Nanobody design against a four-helix bundle protein

The target is a four-helix bundle protein from an unclassified Elusimicrobiota bacterium, possibly one domain of a larger protein. The site considered here brings together two stretches of its chain where helices meet loops.

Target sequence: METIKELHIFRESENISDSIWKDVLNWDLFCRDTIGKELVNSIDSVNASIAESHSHRSRHGRMHYLYTARGLLFKTLVLVEKASRRELSLVPEVRSAVERLLPHINEYIAQAERAPD

Starting nanobody (VHH): QVQLQESGGGLVQPGGSLRLSCAASGSTFIISRMGWYRQAPGKQRELVAAIFNNGITEYADSVKGRFTISRDNAKNTVYLQMNSLKPEDTAVYYCTAFIASLLERYWGQGTQVTVSS

Computed backbone of the complex, before any changes:
């Protein structure tokens, strides 16, 4: 079952992660090794947790990884704000894309919570 | 110590053009963001344009389409091409540089731009 690539929140998080990767590569070494590393790891983990949720057949298993993805997305938003305050360059839409992903993940979670096992 | 040397200010007629330059010296760190602020008498200093070391630009709405910022990373020099100048552009223009790895901002002494007939 190979429909994970058709899942909207998976594609959104993947696109955000690719954009952040390119931006962080342009930062000086200290910034890459500190906030850059955390930002890349956090958004990659959002994308990975969404994928892992999709592999589980039970609602309990799916919900665990979806809640994890949402928590990591909130961490990602905090790190994007820190990058902005530190005047590190990001593609202009990155902040808004992260913000838009949150309600999309919340809607997907709500649907999954209502679904039969 | 980072020092900023500005040039190119002066008196010009409405509709005219000026090119500002600012060279940064004394830095062994990447200058993450360079740009220009301006301050007219009795007003707060405001962003005019900024450019990151990766080429991403920011412009105040009041100057979009008329001003162009660019930088030469090898020379640590930023340029502001100001076209279609208006009396409202009259101000002291300050060069600025920000080093994100140090969280340090540097300012030039300012150069006067006067647009009058």
């Amino acid at each position: 079952m190979e429909t994970i690539k058709e899942l909207h929140i998976f594609r959104e998080s993947e696109n955000i992660s690719d954009s952040i990767w390119k931006d962080v590569l342009n930062w000086d070494l200290f910034c890459r090794d500190t906030i850059g590393k955390e930002l890349v790891n956090s958004i990659d983990s959002v994308n990975a947790s969404i994928a892992e949720s999709h592999s589980h057949r039970s609602r309990h298993g799916r919900m665990h990884y979806l809640y994890t993805a949402r928590g990591l997305l909130f961490k990602t938003l905090v790190l994007v704000e820190k990058a902005s305050r530190r005047e590190l360059s990001l593609v202009p839409e990155v902040r808004s894309a992260v913000e838009r992903l949150l309600p999309h993940i919340n809607e997907y979670i709500a649907q999954a919570e209502r679904a039969p096992d | 110590q980072v020092q900023l040397q500005e040039s190119g200010g002066g008196l010009v007629q409405p509709g005219g053009s000026l090119r500002l330059s600012c060279a940064a010296s004394g830095s062994t760190f990447i200058i993450s963001r360079m740009g220009w602020y301006r301050q007219a008498p009795g007003k707060q200093r405001e962003l005019v344009a900024a450019i990151f070391n990766n080429g991403i630009t920011e412009y105040a709405d009041s100057v979009k389409g008329r001003f162009t910022i660019s930088r030469d990373n090898a020379k640590n020099t930023v340029y502001l091409q100001m076209n279609s100048l208006k009396p409202e552009d009259t101000a002291v223009y300050y060069c600025t540089a920000f080093i994100a790895s140090l969280l340090e901002r540097y300012w030039g002494q300012g150069t006067q731009v006067t647009v009058s007939s």

All structures and binding outcomes here are computer predictions, and none has been measured. The starting nanobody cannot be placed reliably on the target. Each mutant carries one or more swaps in the incumbent, the best binder so far.

1. What does R105E, a charge reversal in CDR3, do? It is predicted to impair binding, so R105 stays. Neither version has a reliable pose, so contacts cannot explain the preference for arginine over glutamate.

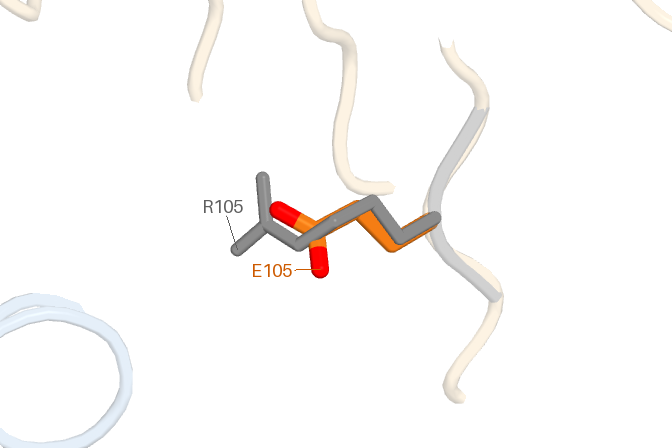
R105E, with the old binder laid onto the new pose and no target residue near enough to draw; close-ups show old side chains gray, new ones orange and target residues blue. In every panel, a dashed line is a polar contact in that particular model; the description keeps to bonds found in a majority of the models.

2. How does A100W in CDR3 fare? The mutant ranks lower and is dropped. Tryptophan replaces a methyl group with a bulky double ring and may need more room than it has, though both poses are too uncertain to show a clash.

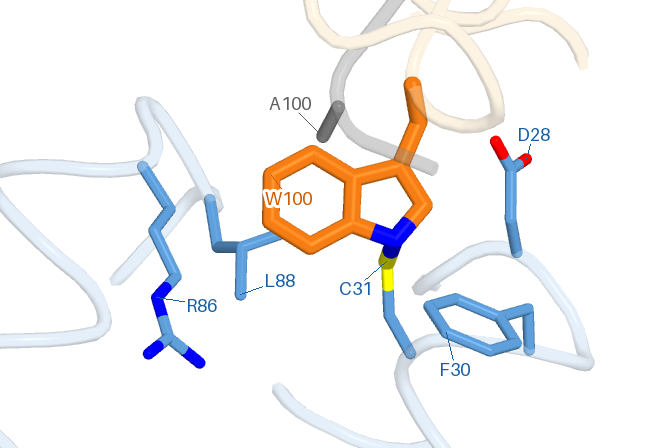
A100W with target D28, F30, C31, R86 and L88.

3. Does S32N in CDR1 matter? The swap is predicted to be neutral, and S32 remains. One small polar side chain replaces another, and the nanobody's placement stays unresolved.

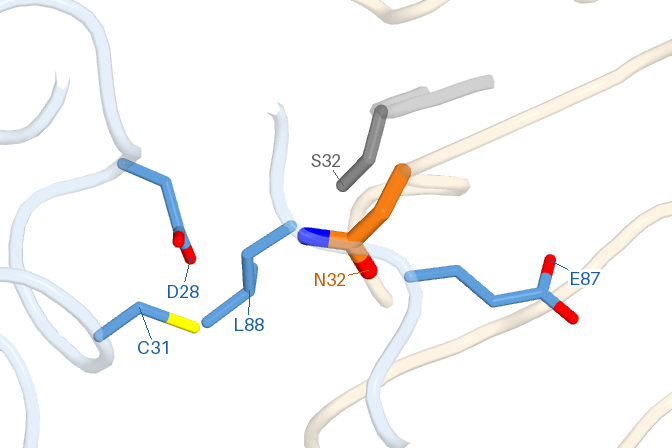
S32N with target D28, C31, E87 and L88.

4. What follows from N54I in CDR2? This mutant is predicted to bind worse and is set aside. An amide that can form hydrogen bonds becomes a branched hydrocarbon. The position may prefer polarity, but there is no dependable pose to confirm it.

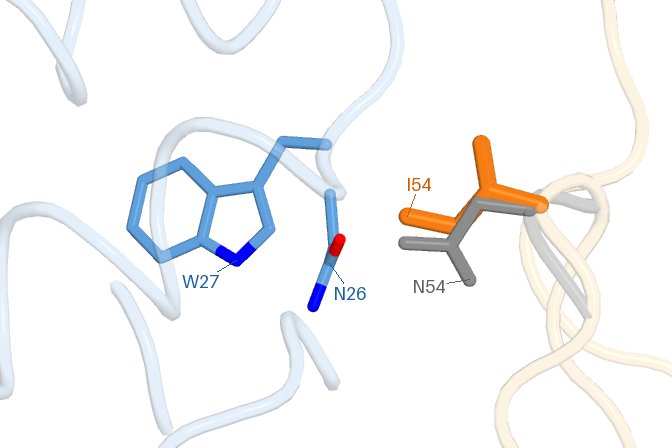
N54I with target N26 and W27, the old binder laid onto the new pose.

5. Where does F98I in CDR3 rank? It ranks lower, so F98 stays. Both residues are hydrophobic, which suggests that phenylalanine's size or flat shape matters, although neither complex is defined well enough to tell.

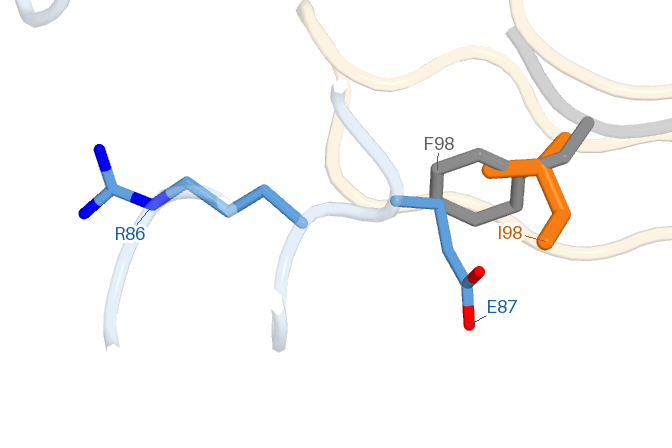
F98I with target R86 and E87.

6. What is the effect of F52T in CDR2? It is predicted to be deleterious, leaving the starting design as the incumbent. Threonine offers much less nonpolar surface than phenylalanine, a possible cost that these uncertain poses cannot verify.

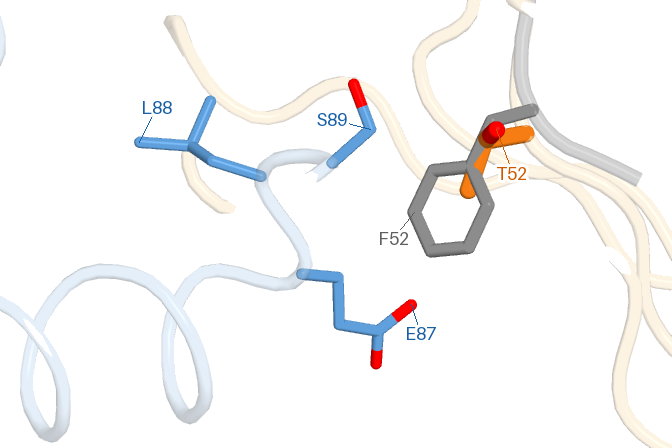
F52T with target E87, L88 and S89.

7. How does I56S in CDR2 compare? It is predicted to improve binding and becomes the incumbent. The nanobody now takes a credible pose, yet its S56 makes no consistent contact with the target. Direct contacts therefore do not explain the gain; isoleucine may simply have suited this spot poorly.

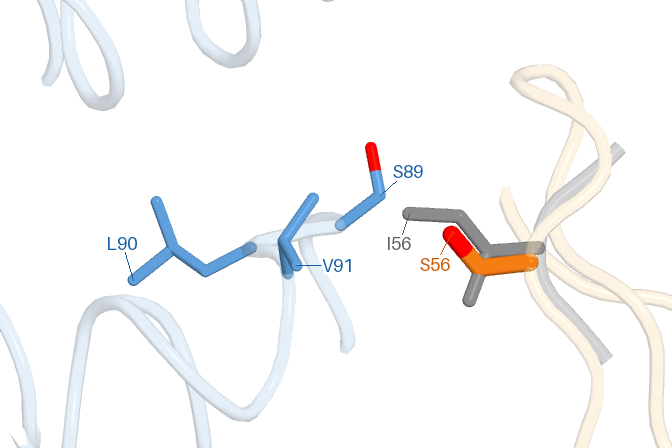
I56S with target S89, L90 and V91.

8. What happens with N54E in CDR2? The mutant ranks far lower and is discarded. Binder N54 rested against target S89, whereas with glutamate the whole nanobody loses its defined placement. The added charge or length appears poorly tolerated in this background.

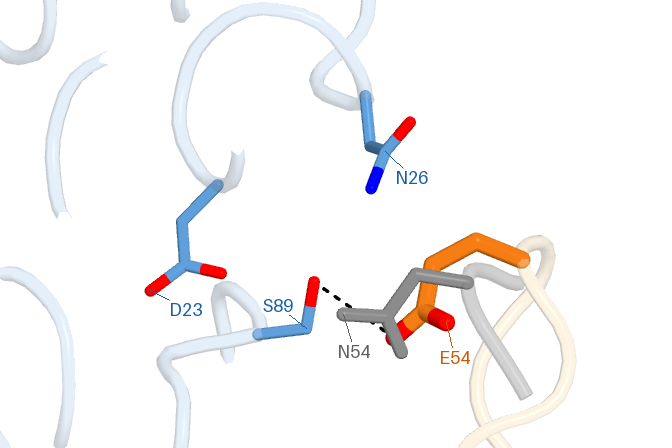
N54E with target D23, N26 and S89.

9. What does I30T/N54E/S56R, spanning CDR1 and CDR2, do? It is predicted to bind far better, and all three swaps carry forward. Where serine had no regular partner, binder R56 hydrogen-bonds to target S89 and the L90 backbone, a job suited to arginine's reach and multiple donors. Binder E54 lies against target N26 and hydrogen-bonds to S89, which asparagine only leaned on. Binder T30 merely grazes target D28, giving up isoleucine's packing and a backbone hydrogen bond. Elsewhere, binder F98 gains contact with target R86, while binder F52 leaves target E87, and binder N53 and S101 lose hydrogen bonds to the target's N26 backbone and D28, respectively. Since N54E alone ranked far lower, context matters. Perhaps R56 offsets its charge, but no single swap can take the credit.

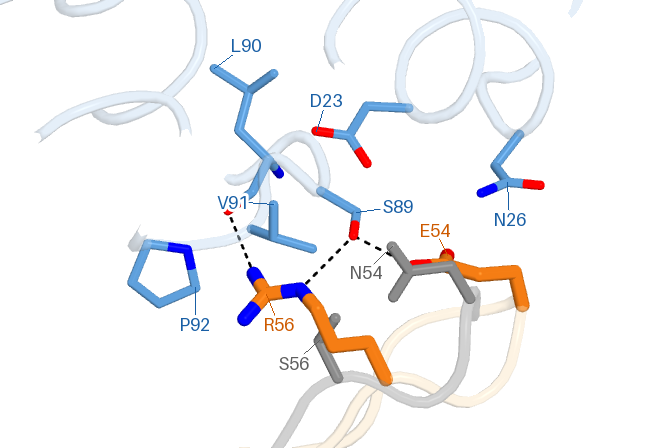
N54E/S56R with target D23, N26, S89, L90, V91 and P92.

10. How does E54H/F98W/L103E, in CDR2 and CDR3, fare? It ranks lower, and the incumbent stands. Binder H54 preserves glutamate's contacts with target N26 and S89. Binder W98 still lies against target R86 and E87 and adds a hydrogen bond to the R86 backbone. Binder E103 keeps leucine's contact with target R86 and adds a salt bridge to it, and binder R56 gains one with target D23. These additions do not explain the decline. Polar groups must shed water to pair up, which may cost more than the new bonds return.

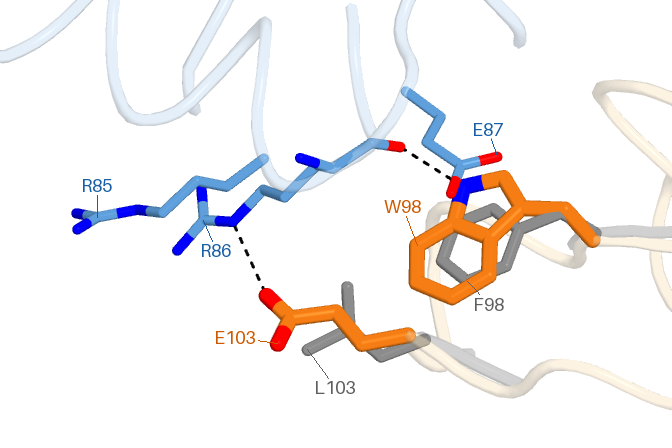
F98W/L103E with target R85, R86 and E87.

11. What comes of A100S in CDR3? The swap is predicted to be beneficial and is kept. Like alanine, binder S100 sits against target L88, but it also hydrogen-bonds to the backbone of target R86. The likely advantage is a hydroxyl that reaches the target's main chain with little extra bulk, consistent with tryptophan's lower rank here.

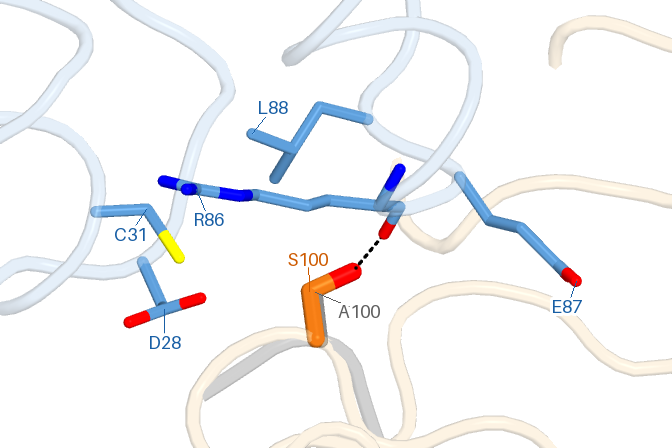
A100S with target D28, C31, R86, E87 and L88.

12. Does T57P in CDR2 change the ranking? The mutant ranks higher and takes over as the incumbent. Neither threonine nor proline touches the target consistently, so contacts offer no explanation. Proline restricts the backbone and might steady the neighbouring binder R56.

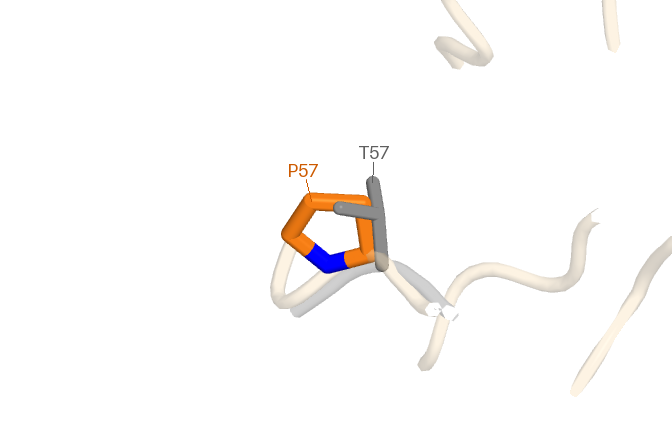
T57P, with no target residue close enough to draw.

13. What does S32Q in CDR1 do? It ranks about level with the incumbent, so S32 stays. Serine only brushes target D28 and E87, while the longer glutamine hydrogen-bonds to D28 and rests on target L88. As with asparagine earlier, a polar replacement is tolerated without a clear gain, perhaps because holding a flexible chain still offsets its new contacts.

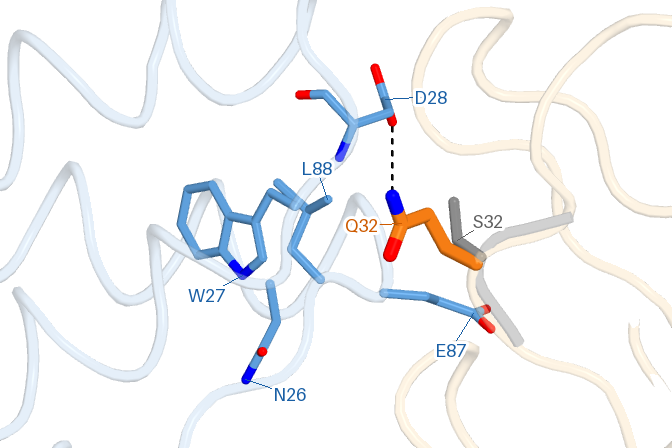
S32Q with target N26, W27, D28, E87 and L88.

14. Where does F98R/S100A/L103M, all in CDR3, land? It is predicted to be strongly deleterious and is rejected. Binder R98 maintains contact with target R86 and E87 and gains a hydrogen bond to the R86 backbone, but puts a positive charge near that arginine. Binder A100 still meets target L88 but lacks serine's hydrogen bond. Binder M103 only skims target R86, where leucine packed, and binder T30 loses contact with target D28. Undoing A100S probably contributes, given mutant 11, though the shares cannot be separated.

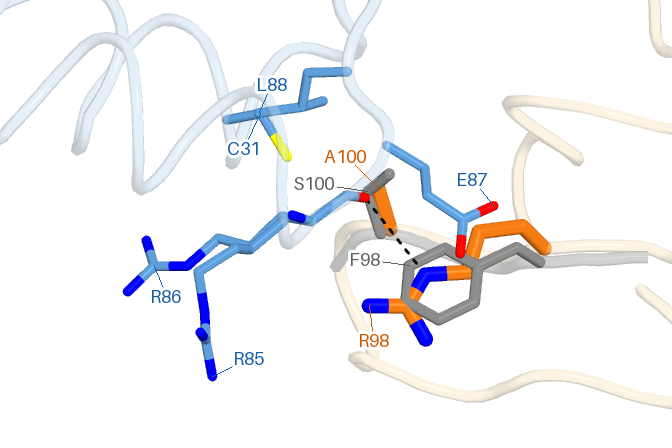
F98R/S100A with target C31, R85, R86, E87 and L88.

15. What is the result of S32I/E54N/S101A, with a swap in each CDR? The mutant is predicted to bind far worse, and the incumbent holds. Binder I32 replaces serine's glancing contacts with packing against target W27 and L88, and binder A101 meets target F30 as serine did. Binder N54 stays against target N26, but both it and binder R56 now lack hydrogen bonds to target S89. Binder N53 gains a bond to the target's N26 backbone, and R56 gains contact with target P92. Losing the bonds to S89 is a plausible cause, though no swap is tested alone.

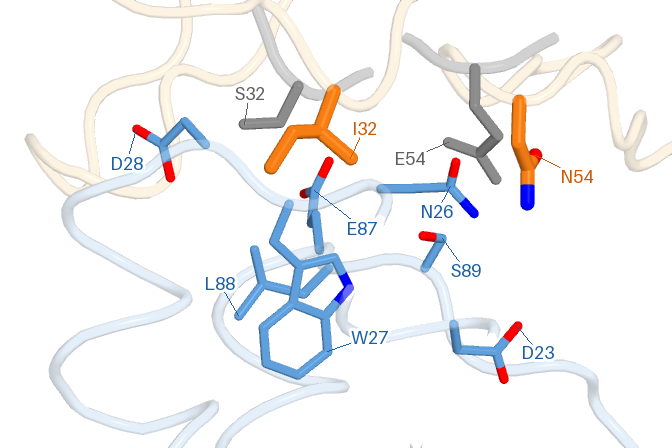
S32I/E54N with target D23, N26, W27, D28, E87, L88 and S89.

16. How does T30K/R56N/R105I, again spanning the CDRs, compare? It ranks far lower and is not kept. In the incumbent, T30 rests on target D28, R56 bonds to target S89 and the L90 backbone while lying against V91, and R105 forms a salt bridge with target E87. The mutant cannot be placed reliably. Asparagine's shorter reach and isoleucine's lack of charge could both matter, but the effect belongs to the three swaps together.

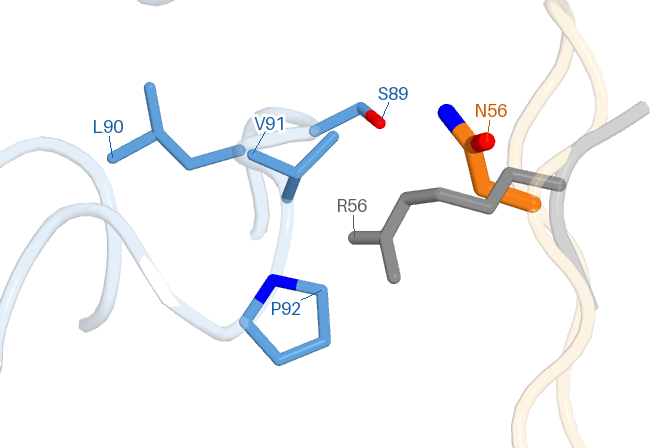
R56N with target S89, L90, V91 and P92, the mutant laid onto the earlier design's pose.

The best design is mutant 12, which carries I30T/N54E/I56R/T57P/A100S relative to the start. It ranks far higher than the starting nanobody and has a confidently predicted interface.

Its sequence: QVQLQESGGGLVQPGGSLRLSCAASGSTFTISRMGWYRQAPGKQRELVAAIFNEGRPEYADSVKGRFTISRDNAKNTVYLQMNSLKPEDTAVYYCTAFISSLLERYWGQGTQVTVSS

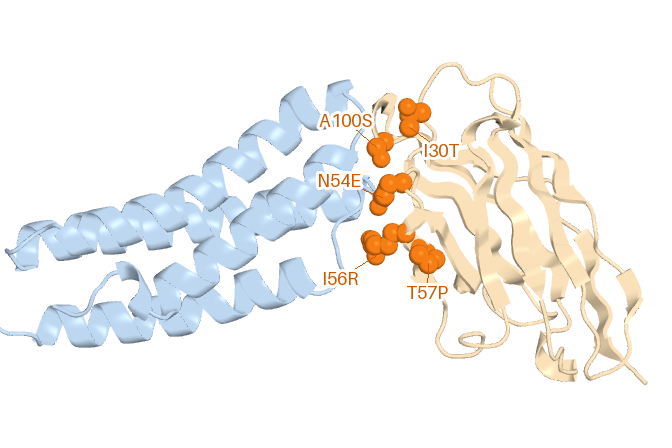
The whole final complex, with the target pale blue, the binder pale orange and side chains that differ from the start as orange spheres.

The predictions favor a binder that engages both side chains and backbone along the target's R86 to V91 stretch. At one end, binder F98 and L103 lay nonpolar surface against target R86, and binder R33 and R105 form salt bridges with target E87. A small hydroxyl side chain at binder position 100 bonds to the R86 backbone. Further along, the aromatic binder F52 covers target L88 and S89, and binder E54 and R56 both hydrogen-bond to S89, with the long arginine also reaching the target's L90 backbone. Proline is favored at binder position 57 without a lasting contact. Binder T30 and S101 meet target D28 and F30, respectively, although neither position was varied alone.

The predictions disfavor tryptophan at binder position 100, charge reversal at 105, isoleucine at 54 or 98, threonine at 52, and E54 without its accompanying swaps. Amides at position 32 bring no clear benefit, and extra modelled hydrogen bonds or salt bridges do not by themselves make a design rank higher.